The starting design was a 63-residue minibinder that laid two helices across strands and adjoining loops of its target, an mRNA interferase from Bacillota. All structures and effects described here came from computational prediction, not measurement.

Target sequence: MKSKGEEYMIFHVERGEIYLANLDPVVGSEQGGVRPVLILQNNVGNFYSDTTIIASMTSLLRHKKQIPTHFVVLARDELIRDSIVLLEQIRTISKLRLIKKIGQLSIEEMNALNKCLFVSMGINMP

Starting design: MSEEEKEQQKRAAEFFDLLYDAIENAKSSSQKEKLLDLHDEVMENGKTPTPEDIEELKKIANE

Predicted starting complex, target first:
């Protein structure tokens, strides 16, 4: 895939993993800088694509207002602050933006998060 | 990715590897508090770590 002569930070990612990612440059009100992101893309896509789909995360310490598309993730591993996944802030990004895996959600947590994702995407599921 | 973007990516990886190691190995509550403050400053303000941020980190870690 990539040449041996170059050192690349290309990760094998799976849905539910939390990474630090560099989201700069941005335009307007987009969330930028180095931030935690949750991998949302299905694992077939994660295996074959140079891109993945993420939702941005922010800490609860900064978050004044919660809306139905926000999902709380308690601190774990290298995610040292209780955080919120912002399911209204979904992006496709290059895997080259990924810096470091810092945590992961459980299957149960991802199942609960899917309900918020359906709200964000306008999907009415029974 | 430009050469500048590659350099920024390497610096960010170095910064956070050093930071998490320093937090884990902090020798005092004062040192740990300074390291957590640095973490929050970088993470909450949406900045990309600079060479100056790495030097500050190393200074705190060696206190």

On the binder's first helix, A12, F16 and Y20 covered a nonpolar patch formed by target L20, V34, I99 and I102, while Q9 hydrogen-bonded to the target backbone and D17 paired with target K100. On the second, H39 rested on target I80 and M43 on target L20 and P36. Binder D40 and E44 formed salt bridges with target R81 and R62, respectively.

The binder with L36F, M43N and K47M was predicted to underperform the starting design, and could not be placed reliably. Its L36 and loop residue K47 had only grazed the target, so a polar asparagine in place of the packed M43 was a plausible, unproven cause.

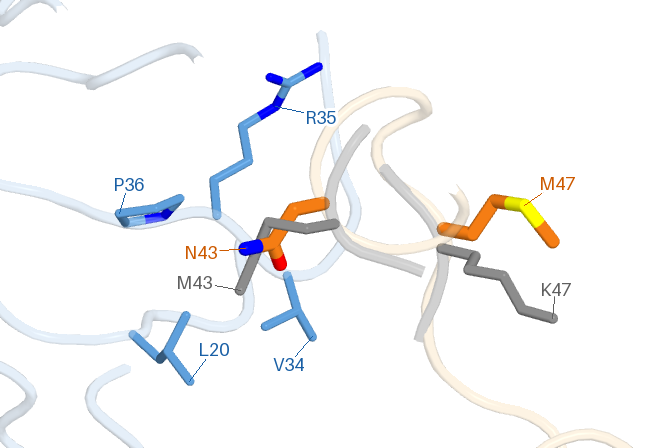
M43N and K47M near target L20, V34, R35 and P36, with old side chains gray, new ones orange and target residues blue. Each close-up shows one of several predicted models, with close polar atoms joined by dashes; the text follows the consensus of the predictions, so the two can differ.

Introducing M1A, Q8E and E44Q brought a decline in predicted binding and left the binding mode uncertain. Binder Q8 had no regular partner, but M1 had touched target L96, and a neutral glutamine could not reproduce E44's salt bridge to target R62. Either loss might have mattered.

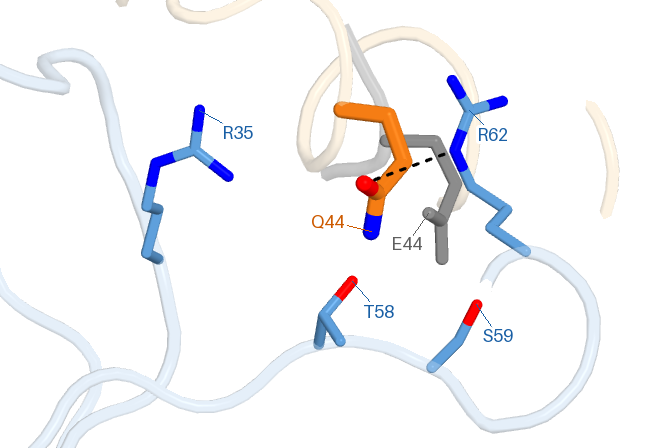
E44Q beside target R35, T58, S59 and R62.

When introduced together, K6R, E24R and D37A improved predicted binding, and this candidate became the working design. Only R24, on the first helix, gained a lasting contact, a salt bridge to target E78. Replacing an acid near that carboxylate may have helped, although the mutations were not separated.

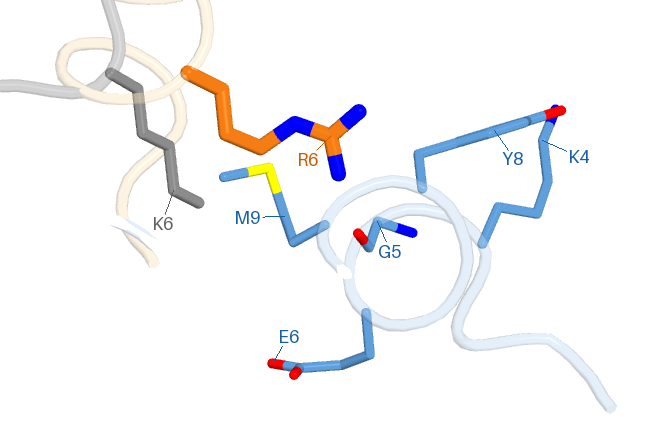
K6R near target K4, G5, E6, Y8 and M9.

Carrying V42S, M43Y and E44D on its second helix, the binder was expected to bind like the working design. Its serine hydrogen-bonded to the backbone of target V34, and its tyrosine kept contact with target P36 while bonding to target T58 and S83. The shorter aspartate touched target R62 without a salt bridge, so gains and losses may have cancelled.

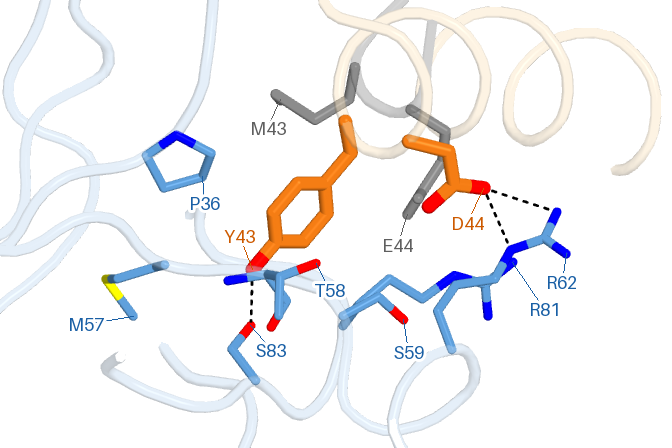
M43Y and E44D among target P36, T58, S59, R62, R81 and S83.

The candidate with Y20E and R24H fell short of the working design in the prediction. Binder Y20 had lain against target L20, E78, K100 and I102; glutamate kept only E78, a like charge. The salt bridge from binder position 24 also vanished, as did F16's contact with target V34.

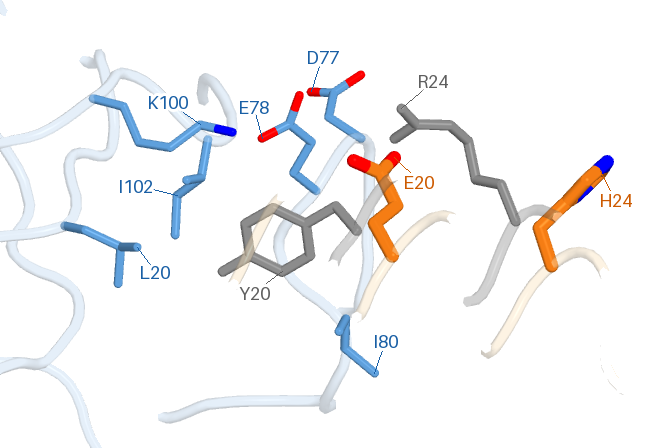
Y20E and R24H near target L20, E78, K100 and I102.

Introducing Q9M, M43K and T48I produced a steep decline in computed binding, with no trustworthy placement. Methionine could not supply Q9's hydrogen bonds to the backbone of target L96, R97 and L98, and lysine put a charge where M43 had met nonpolar surface. Binder T48, in a loop, had been marginal. The blame could not be apportioned.

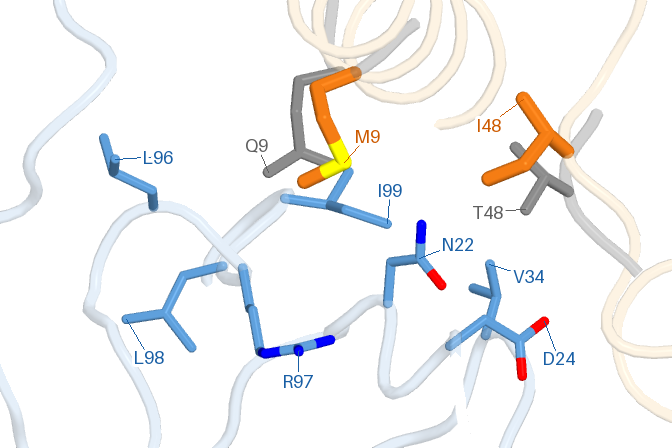
Q9M and T48I with target N22, V34, L96, R97, L98 and I99.

On its own, R24K had no appreciable effect on predicted binding. Lysine kept the positive charge but lost the salt bridge to target E78, suggesting that the bridge itself was dispensable.

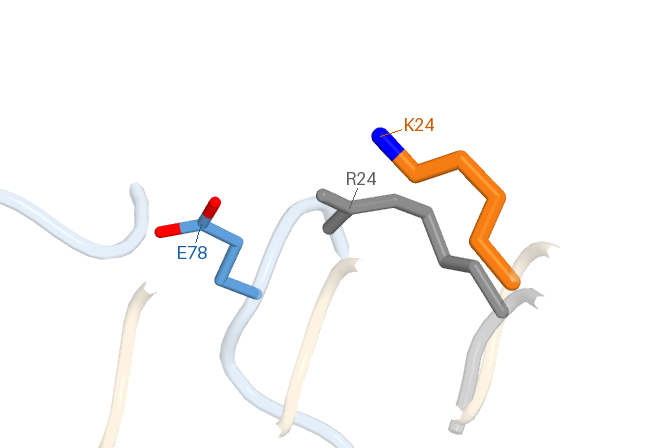
R24K beside target E78.

Carrying Y20D, the binder was predicted to bind worse than the working design. Aspartate gave up the ring's broad packing and set a negative charge beside target E78, while binder F16, R24 and E44 each lost a contact. Both acids tried here thus seemed ill suited to a greasy patch bordered by a carboxylate.

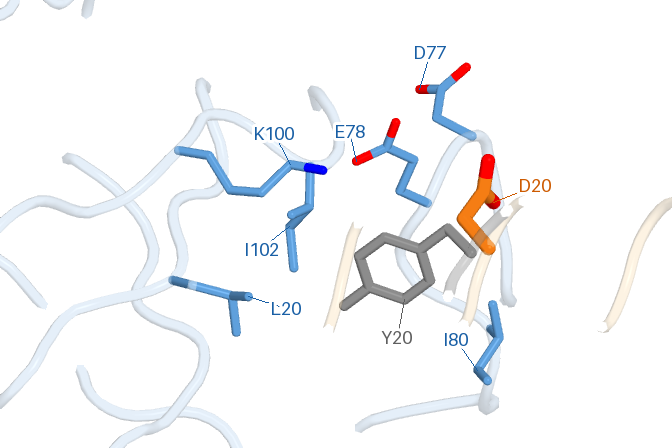
Y20D near target L20, E78, I80, K100 and I102.

The binder with L36V matched the working design in predicted binding. Valine settled against target I80, whereas leucine had only brushed target I80 and R81, but this second-helix contact apparently added little.

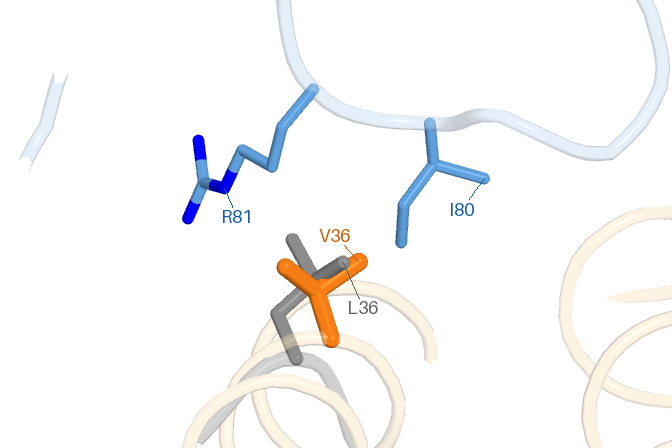
L36V beside target I80 and R81.

Introducing V42E and G46V weakened modelled binding. The binder's loop lost a backbone hydrogen bond between G46 and target G33, and the new glutamate scarcely reached target V34. Binder E44 also lost its bond to target S59. Glycine permits backbone shapes that valine resists, which may explain the decline, though the glutamate could have contributed.

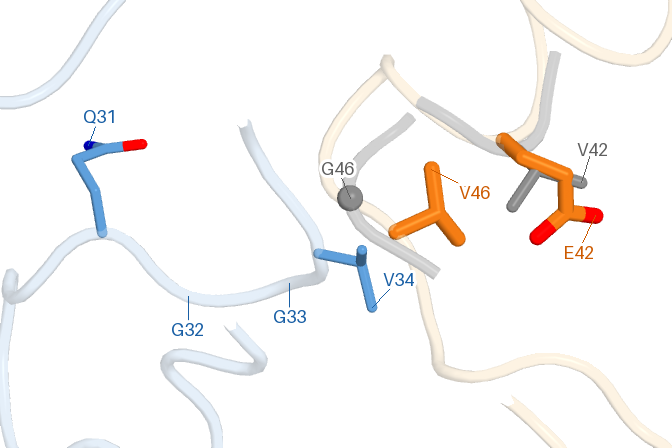
G46V and V42E near target Q31, G32, G33 and V34.

When introduced into this binder, Y20F improved predicted binding and was carried forward. Phenylalanine retained the contacts with target L20, E78, K100 and I102 and added target I80. Removing the hydroxyl probably let the ring fit this largely nonpolar site better.

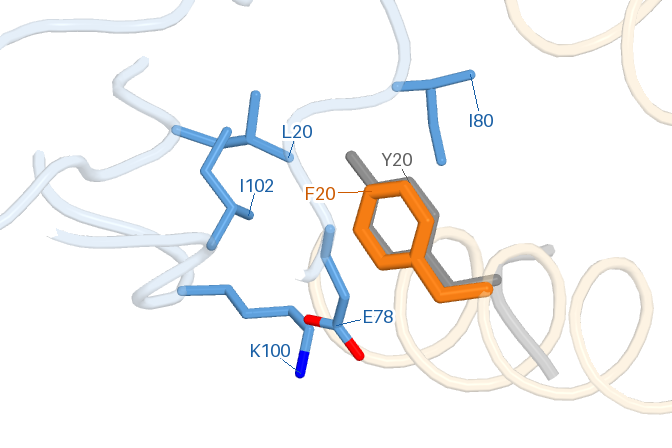
Y20F among target L20, E78, I80, K100 and I102.

Carrying R6Y, the binder was expected to bind about as well as the working design. Early in the first helix, arginine had skimmed target E7 and Y8; tyrosine leaned on target M9 instead, without evident benefit, and arginine stayed.

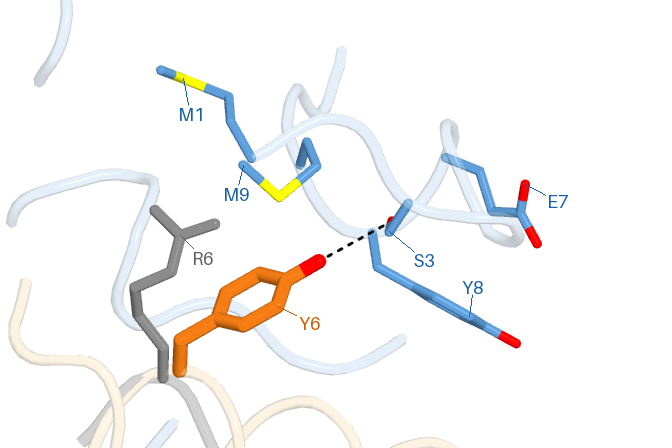
R6Y near target E7, Y8 and M9.

The binder with Q9M and T48V was predicted to outbind the working design, and replaced it. Binder Q9, by then bonded only to the backbone of target L96, gave way to a methionine lying against target N22, R97 and I99. Binder position 48 remained peripheral, so the new packing was the likelier cause. That Q9M could appear in an improved design also shifted suspicion for the earlier steep decline toward M43K or T48I.

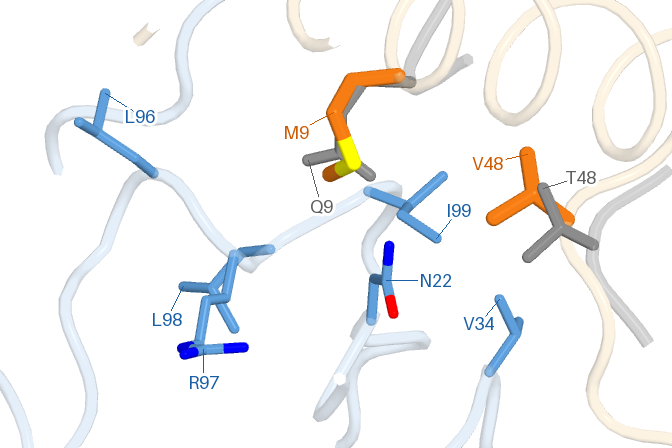
Q9M and T48V with target N22, V34, L96, R97 and I99.

Introducing R6H, M9K and E44L caused a large drop in predicted binding. Histidine touched target Y8 but lacked the hydrogen bond that binder R6 now made to it. Lysine exchanged methionine's packing for bonds to the backbone of target Y8, L96 and L98, and L44 stayed against target R62. With so much contact remaining, the size of the drop was not readily explained, although placing a charged lysine in the interface may have been costly.

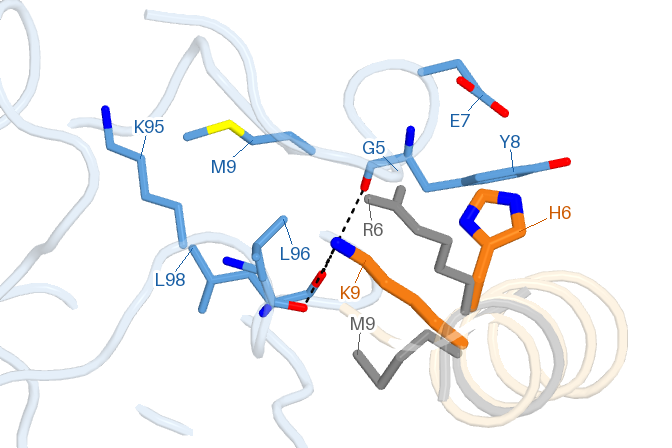
M9K and R6H near target Y8, K95, L96 and L98.

When made together, R6L, M43E and E44Q impaired computed binding. The hydrogen bond to target Y8 disappeared, and binder position 43 left target L20 and P36, instead bonding through its backbone to target R62. Binder Q44 still touched that arginine. Lost nonpolar packing was again a reasonable suspect.

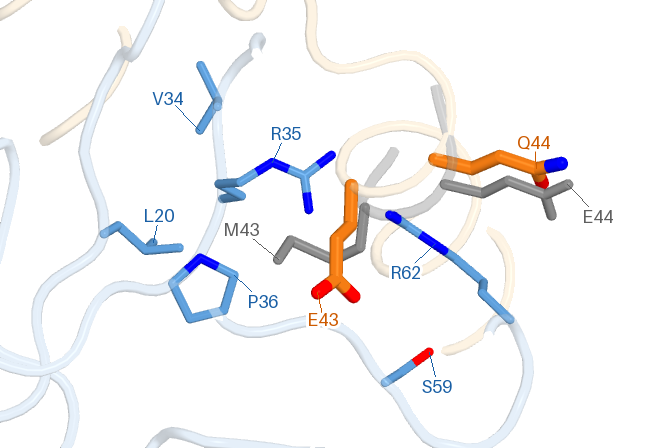
M43E and E44Q near target L20, P36, S59 and R62.

Carrying L36I and E44F, the binder was predicted to bind less well than the working design. Isoleucine met target I80, and phenylalanine spread beyond target R62 to T58, S59 and R81. The binder's loop gained contacts too, but its A12, D17 and F20 lost packing against target I99, K100 and I80, respectively. Gains along the second helix may have come at the expense of the first.

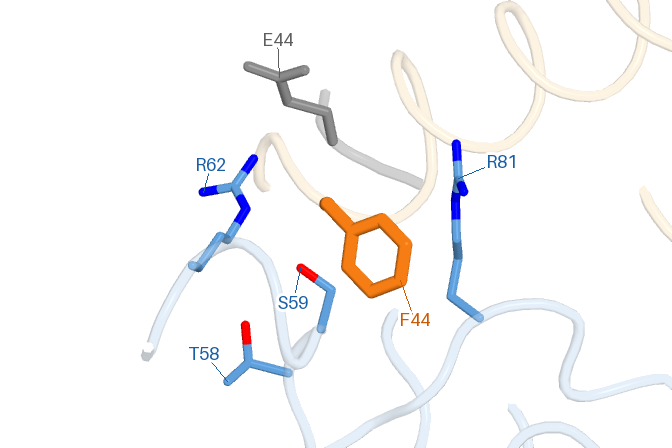
E44F among target T58, S59, R62 and R81.

The best design therefore combined K6R, Q9M, Y20F, E24R, D37A and T48V. It had a confidently modelled interface and was predicted to bind far better than the starting design.

Final design: MSEEEREQMKRAAEFFDLLFDAIRNAKSSSQKEKLLALHDEVMENGKVPTPEDIEELKKIANE

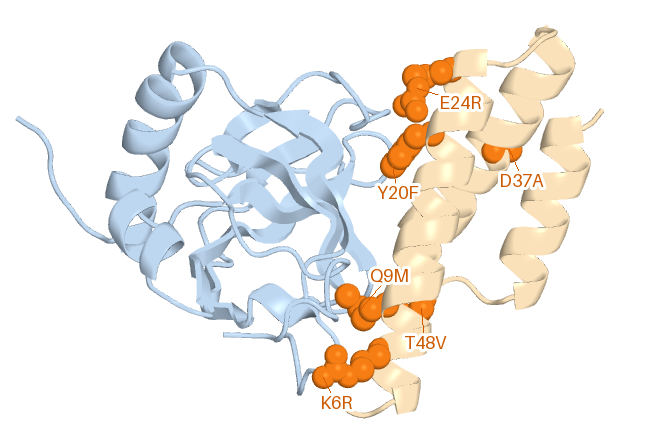
The final complex, with the target pale blue, the binder pale orange and the mutated side chains as orange spheres.

The predictions favored a nonpolar binder face built from M9, A12, F16, F20 and M43, covering target L20, V34, P36, I80, I99 and I102. The clearest preference was at binder position 20, where phenylalanine surpassed tyrosine and acids fared worse. Evidence from combined mutations pointed to methionine at position 9 and a large, uncharged side chain, methionine or possibly tyrosine, at 43.

Around that face, the favored binder kept D17 and D40 opposite target K100 and R81, an acid at 44 beside target R62, arginine or lysine at 24 near target E78, and glycine at 46 against the target backbone. Binder positions 6 and 36 tolerated some variation. Candidates with asparagine or a charge at 43, lysine at 9, or no acid at 44 were disfavored, though always alongside other mutations. Extra contacts elsewhere brought no predicted advantage when the first helix lost its own.